# Side-chain changes in a minibinder against a bacterial RNA polymerase sigma factor

The starting design was a 72-residue minibinder that lay against its target, a bacterial RNA polymerase sigma factor, using three helices. All structures and binding effects described here were predicted by computation, and none was measured.

Target sequence: MQASDAAPAAFEEALTPEIYSAAWRYCFYLCARREDSEDLLQDSLAHAMRKFAQLRDPGGFRAWLMAIVRTRFISGLRRRRPVEELAEDRISTGEDCSILSDALAVAMQQLPEPQRELLTLFYIEDLQLTELATVLGLSVSMVSQRLFRARRSLRRLLDAQAIYCGAGSAPEEL

Starting binder sequence: NLERYEEMYEYGQETRERRRERRRQRREAREENGEVDEDDIEEDLVDEEDEGESDRIFLLIAALYEVYVLPA

Backbone model:
């Protein structure tokens, strides 16, 4: 057995269930279709395992893996697949108890995709700005600036919807 | 149903607590070393803006959880 046999075990230790789930959610966010998301995740994990020795800081593994997911997704766009038939699955509505999330889902759908991605990664995956910078290939300052704009855009869209949904997103019109 | 709202609420609260703890750790590191990391300054600025809008941030986290976490 070669010395490299220890690397798969170290990779498996770094790939905690929480990080695996984060990578899966990001694949699903990017692809929308479950089958495509599964393919992307497996491809990304294989890539990450081959490159694991290049990771200098174990504490950066989550962002590093998610950056690989993103890079592999973008690379795959050259092979182009129709994904529109599943776009509505990400915006699920149907119960009265989710009225607030319905309004947010509609607003999120109206955002430019880069802003929607940024808000999802920052607030759902709880990435720090340095981690976002790694995943998106941007400077921290650029991430901060884009996050400010994305939050402002979302606020405007939620305020515009207060007329239709009756949600408390428009403080002036309670 | 009510179980979904409870999960979303708990996720939002856990996220807010994690952000507060990270801010505390950044502050403590700065006090111990005297070093100012420009990236930490940006993190503090974003967190301070979110703290001023905490009700809206909670609603954002809860709704994003429902849209992106639960279906996956």
């Amino acid at each position: 057995m070669q010395a490299s046999d220890a690397a798969p075990a170290a990779f498996e230790e770094a790939l905690t269930p929480e990080i695996y789930s984060a990578a899966w959610r990001y694949c699903f966010y990017l692809c929308a279709r479950r089958e495509d998301s599964e393919d992307l995740l497996q491809d990304s994990l294989a890539h990450a395992m081959r490159k694991f020795a290049q990771l200098r800081d174990p504490g950066g593994f989550r962002a590093w893996l998610m950056a690989i997911v993103r890079t592999r997704f973008i690379s795959g766009l050259r092979r182009r697949r129709p994904v529109e038939e599943l776009a509505e699955d990400r915006i699920s509505t149907g119960e009265d108890c989710s009225i607030l999330s319905d309004a947010l889902a509609v607003a999120m759908q109206q955002l430019p995709e880069p802003q929607r991605e940024l808000l999802t990664l920052f607030y759902i995956e709880d990435l720090q700005l340095t981690e976002l910078a790694t995943v998106l290939g941007l400077s921290v300052s650029m991430v901060s600036q884009r996050l400010f704009r994305a939050r402002r855009s979302l606020r405007r869209l939620l305020d515009a919807q207060a007329i239709y949904c009756g949600a408390g997103s428009a403080p002036e019109e309670l | 149903n009510l179980e979904r709202y409870e999960e979303m609420y708990e996720y939002g609260q856990e996220t807010r607590e994690r952000r507060r703890e990270r801010r505390r750790q950044r502050r403590e590191a700065r006090e111990e070393n005297g070093e100012v990391d420009e990236d930490d300054i940006e993190e503090d600025l974003v967190d301070e803006e979110d703290e001023g809008e905490s009700d809206r941030i909670f609603l954002l986290i809860a709704a994003l959880y429902e849209v992106y976490v639960l279906p996956a």

Helix 1 of the binder presented Arg18, Arg19 and Arg22 to Asp126 in a target loop. Helix 2 and the following loop directed acidic side chains toward the target's Arg151 and Arg155. Helix 3 laid Ile57, Leu60, Ile61 and Leu64 on a largely nonpolar surface that included the target's Leu104, Met108, Tyr123 and Ile124.

Each step altered the best design so far, called the parent, and was compared with it.

## 1. R22L and E66A

Together, R22L and E66A were expected to reduce affinity. In the parent, Arg22 of helix 1 formed a salt bridge with the target's Asp126 and touched Gln128, while Glu66 of helix 3 hydrogen-bonded to Ser101. Neither replacement could make these polar bonds, but the variant could not be placed reliably and neither change could be singled out. The parent was kept.

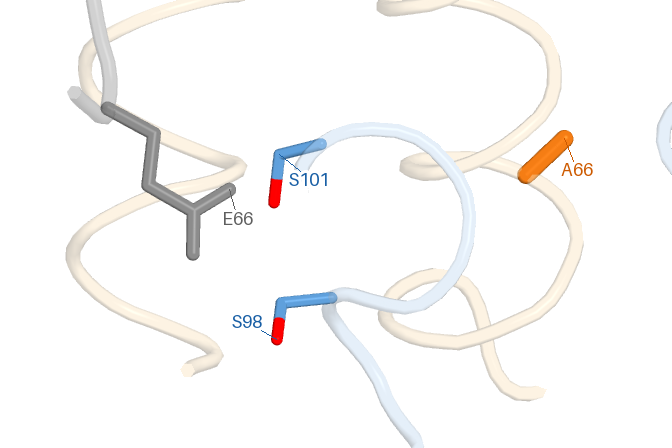
E66A near the target's Ser98 and Ser101, with the variant laid onto the parent's pose (old side chain gray, new one orange, target residues blue). In every panel, a dashed line is a polar contact in that particular model; the description keeps to bonds found in a majority of the models.

## 2. L60E and I61A

The helix 3 changes L60E and I61A were expected to lower affinity and were discarded. Leu60 had rested on the target's Leu104, Tyr123 and Leu154, and Ile61 on Tyr123. No dependable binding mode emerged. Burying a carboxylate and shortening its neighbor could each have been costly on this nonpolar surface.

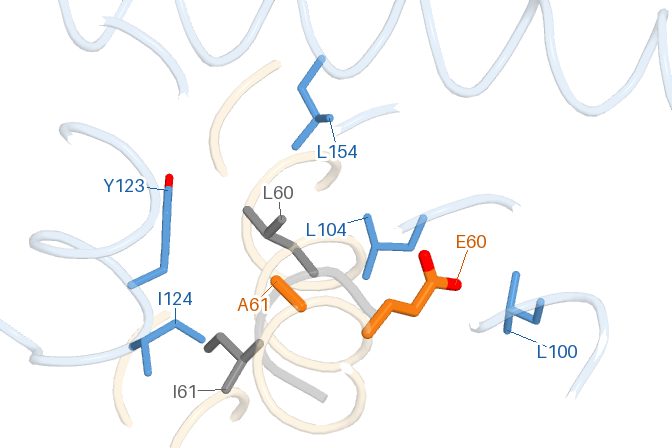
L60E and I61A with the target's Leu104, Tyr123 and Leu154.

## 3. T15Q

For T15Q, in helix 1, the expectation was reduced affinity. Thr15 had lain against the target's Asp126, whereas the position of the glutamine variant was uncertain. The contacts offered no clear explanation, and threonine stayed.

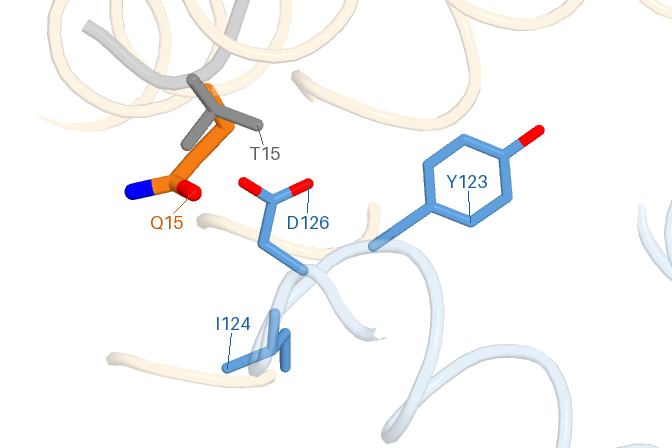
T15Q beside the target's Tyr123, Ile124 and Asp126.

## 4. L64N

L64N was expected to weaken affinity and was not adopted. Leu64, in helix 3, had nestled against the target's Met108 and Ile124. The variant's placement was unresolved, but a shorter, polar asparagine would probably cover these side chains poorly and shed water with little in return.

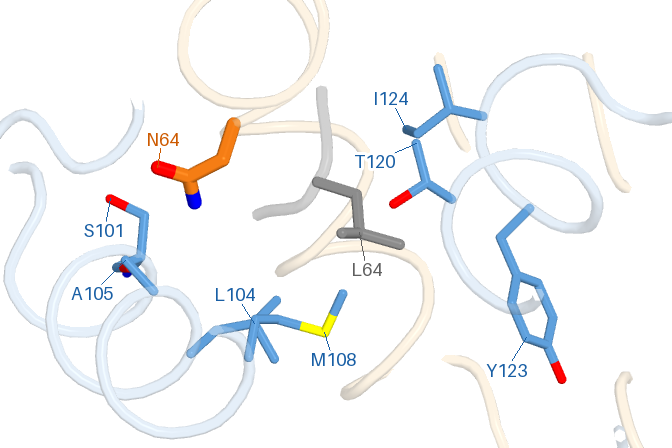
L64N, laid onto the parent's pose, near the target's Leu104, Met108 and Ile124.

## 5. R18G and R56K

Pairing R18G with R56K was expected to reduce affinity, so the parent stood. Arg18 of helix 1 had formed a salt bridge with the target's Asp126. Arg56 of helix 3 had paired with Asp159 while pressing against the like-charged Arg155. Glycine removed a charge and tends to destabilize helices, and lysine retained the potential repulsion. Their separate effects were unknown, as was the variant's arrangement on the target.

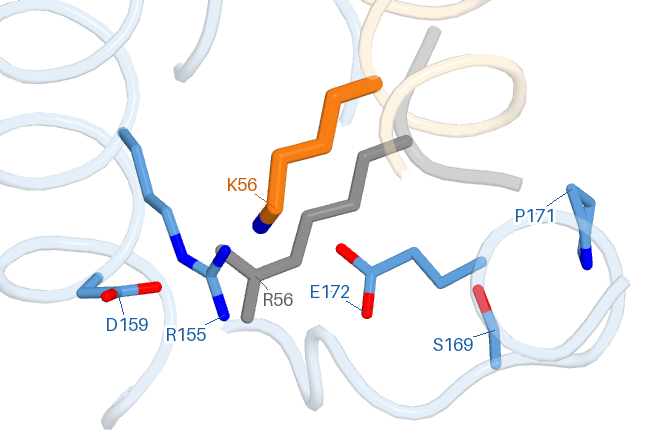
R56K with the target's Arg155 and Asp159.

## 6. E53D

E53D was expected to enhance affinity, and the variant became the parent. In the loop before helix 3, Asp53 preserved the salt bridge that Glu53 had made with the target's Arg155. Elsewhere, the backbone of the binder's Pro71 gained a hydrogen bond to Arg34. The shorter acid may have held the charge pair with less flexibility, although the contacts did not establish this.

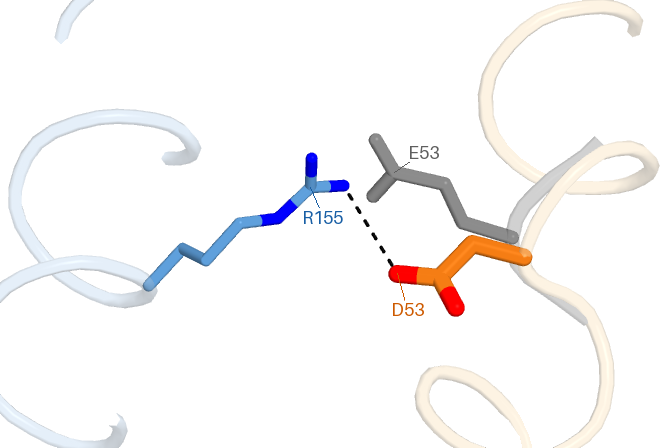
E53D and the target's Arg155.

## 7. D53Y

At the same position, D53Y was expected to reduce affinity. Tyr53 gave up the salt bridge and only grazed the target's Arg151, Arg152 and Arg155. The binder's Leu59 also left Leu100, and the Pro71 hydrogen bond disappeared. Although Arg56 no longer sat close to Arg155, this basic patch apparently preferred an acid at position 53. Aspartate was retained.

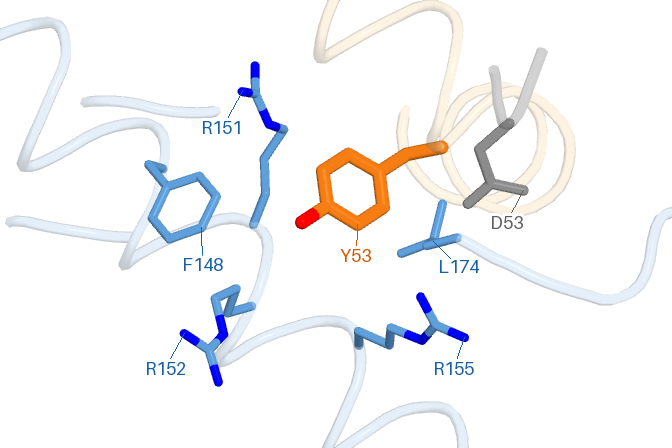
D53Y near the target's Arg151, Arg152 and Arg155.

## 8. R19H and L60V

Lower affinity was expected from R19H combined with L60V, and neither was kept. In helix 1, His19 still touched the target's Phe122 and Tyr123, but it lost arginine's hydrogen bond to the Phe122 backbone and met Asp126 with a hydrogen bond instead of a salt bridge. Val60 remained on Tyr123 and Leu154 but fell short of Leu104. Either shortening could have been responsible, and new hydrogen bonds from the binder's Arg22, Arg26 and Glu43 evidently did not compensate.

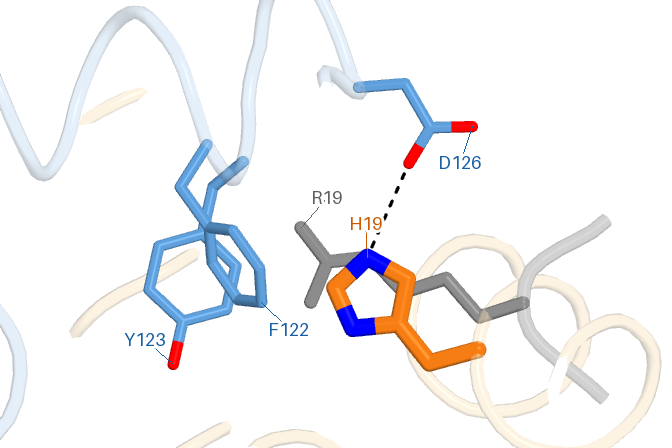
R19H with the target's Phe122, Tyr123 and Asp126.

## 9. R56F

The change R56F was expected to enhance affinity and was carried forward. Arg56 had bridged to the target's Asp159 at the price of lying near Arg155. Phe56 abandoned that bridge and settled against Leu154, Arg155 and Leu158, while the binder's Glu66 lost contact with Ser101. The ring probably helped by removing charge repulsion and covering nonpolar surface.

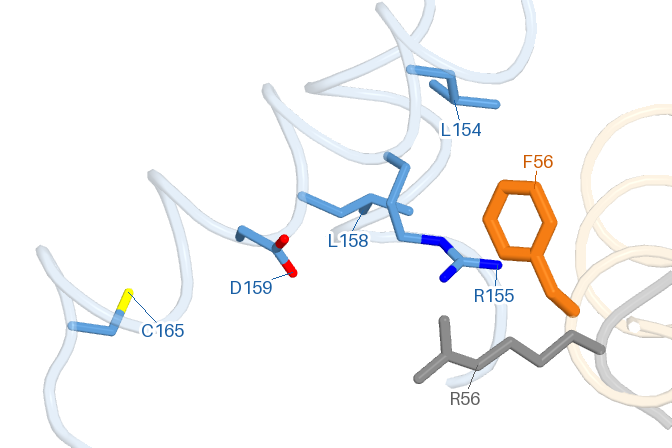
R56F among the target's Leu154, Arg155, Leu158 and Asp159.

## 10. E43Q

With E43Q, in helix 2, affinity was expected to rise, giving a new parent. Like the glutamate, Gln43 lay against the target's Gln128 and Leu129 and hydrogen-bonded to the Leu129 backbone. Nearby, the binder's Glu42 gained contact with Leu129 as Val46 lost it. Glu43 had made no salt bridge, so a neutral amide may have done the same job at a lower cost of desolvation.

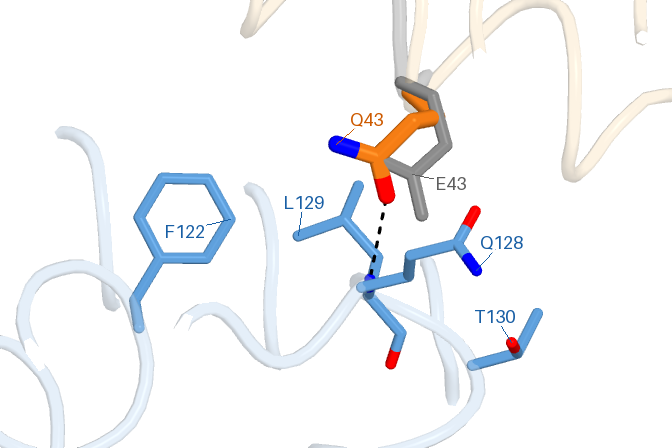
E43Q beside the target's Gln128, Leu129 and Thr130.

## 11. R22E, D50N and L64K

R22E, D50N and L64K together were expected to reduce affinity sharply, and all were dropped. The variant had no trustworthy pose, but each change had a plausible cost. R22E put an acid where arginine had paired with the target's Asp126. D50N neutralized a helix 2 residue that had bridged to Arg151 and hydrogen-bonded to Tyr123. L64K introduced a charge where leucine had contacted Met108, Leu119, Thr120 and Ile124. The loss could not be apportioned among them.

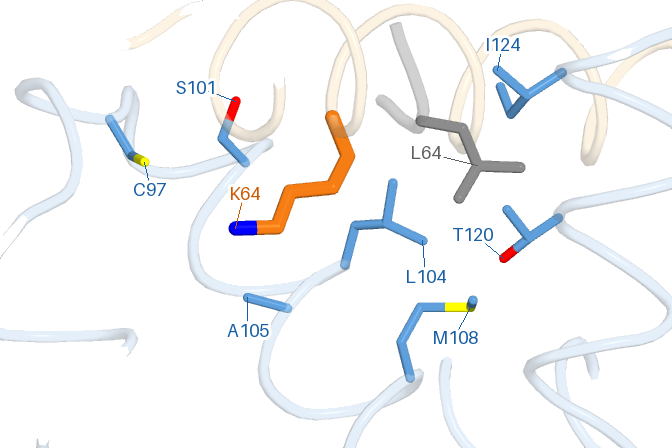
L64K near the target's Met108, Thr120 and Ile124.

## 12. E42L

E42L was expected to leave affinity about the same. In helix 2, Glu42 had touched the target's Leu129, Val140 and Ser144, hydrogen-bonding to the last. Leu42 lay on Val140 and Ser141 instead, and the binder's Val46 regained Leu129. Nonpolar contact may have roughly offset the lost hydrogen bond. The parent remained in place.

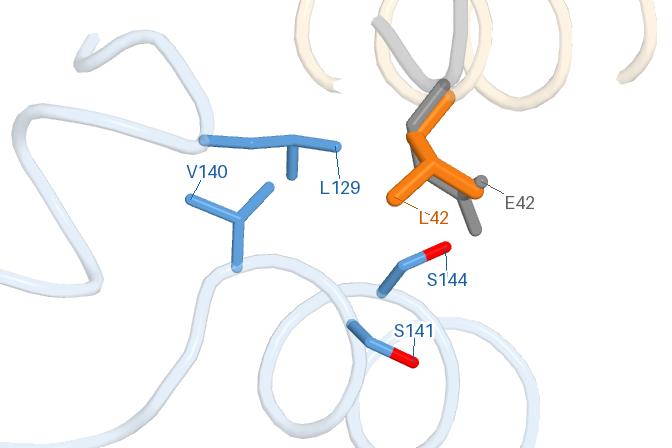
E42L with the target's Leu129, Val140, Ser141 and Ser144.

## 13. Y11F and T15M

In helix 1, Y11F with T15M was expected to enhance affinity, and both were adopted. Phe11 stayed on the target's Ile124 without tyrosine's hydrogen bond to its backbone. Met15 lay against Asp126 as threonine had, and the binder's Arg19 lost its packing against Phe122. These contacts did not account for the gain. Less polar side chains may have suited this edge, consistent with step 3, but neither change was tested alone.

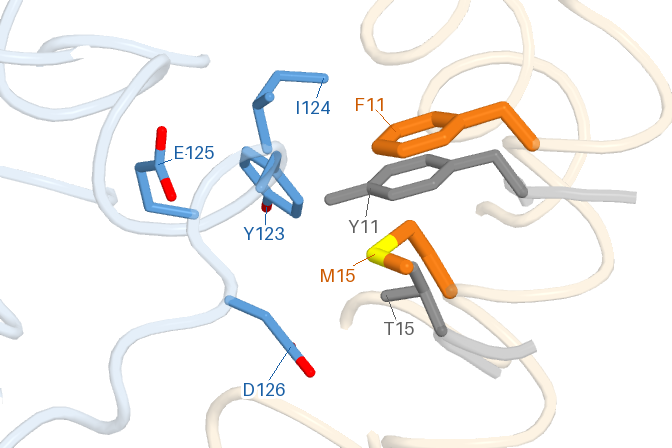
Y11F and T15M near the target's Ile124, Glu125 and Asp126.

## 14. D39N

D39N was expected to make little difference to affinity and was not retained. In helix 2, Asn39 touched the target's Thr130 and Val140 just as Asp39 had. The charge, which had no salt-bridge partner on the target, appeared unimportant here.

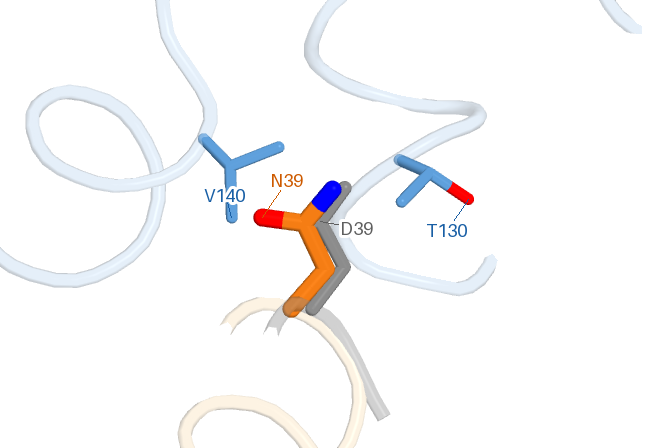
D39N beside the target's Thr130 and Val140.

## 15. E42L, L59A and E66Q

The combination of E42L, L59A and E66Q was expected to enhance affinity, and all three were kept. Leu42 again traded the hydrogen bond to the target's Ser144 for contact with Val140 and Ser141, and the binder's Val46 reached Leu147. In helix 3, Ala59 only brushed Leu104, where leucine had rested on Leu100. Glu66 had by now come close to the like-charged Asp102, whereas neutral Gln66 lay against Cys97.

Because E42L alone had been neutral in an earlier parent, the helix 3 changes were the likelier source of the gain. Relief of repulsion at position 66 was plausible but was not isolated.

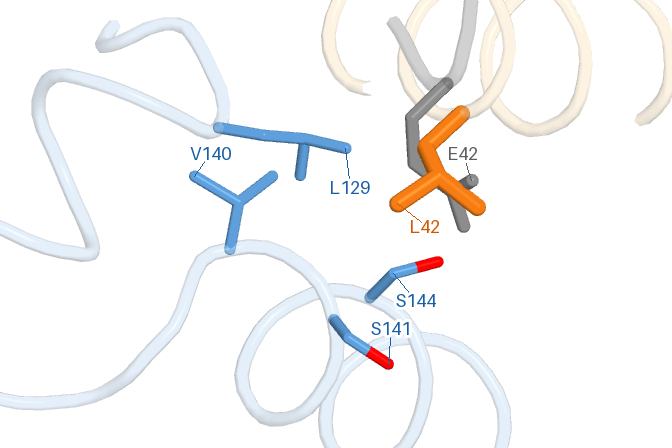
E42L with the target's Leu129, Val140, Ser141 and Ser144.

## The final design and what the target favored

The best design overall came from step 15 and carried Y11F, T15M, E42L, E43Q, E53D, R56F, L59A and E66Q. Its interface was modelled with confidence, and its affinity was expected to be much greater than that of the starting design.

Final binder sequence: NLERYEEMYEFGQEMRERRRERRRQRREAREENGEVDEDDILQDLVDEEDEGDSDFIFALIAALYQVYVLPA

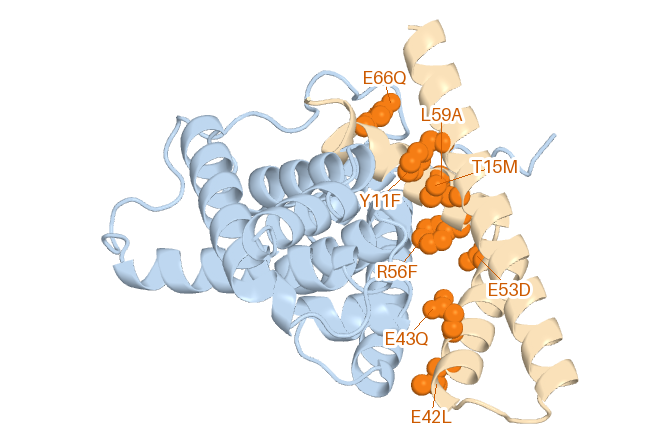
The whole final complex, with the target in pale blue, the binder in pale orange and side chains that differ from the start as orange spheres.

The predictions favored a nonpolar face on binder helix 3, with Phe56 against the target's Leu154 and Leu158, Ile57, Leu60 and Ile61 around Tyr123, and Leu64 against Met108 and Ile124. On either side they favored complementary charges: binder arginines 18, 19 and 22 around Asp126, and acids at 49, 50 and 53 facing Arg151 and Arg155. Of these charged positions, only 53 was varied alone, and aspartate fared best there.

Elsewhere on the binder, the predictions favored neutral glutamine at 43 and, as parts of combined changes, Phe11, Met15, Ala59 and Gln66. Positions 39 and 42 tolerated the neutral replacements tried. The predictions argued against asparagine at 64, glutamine at 15 and tyrosine at 53. Less directly, they discouraged shortening or charging the nonpolar core, removing the arginines around Asp126, and leaving like charges facing each other across the interface.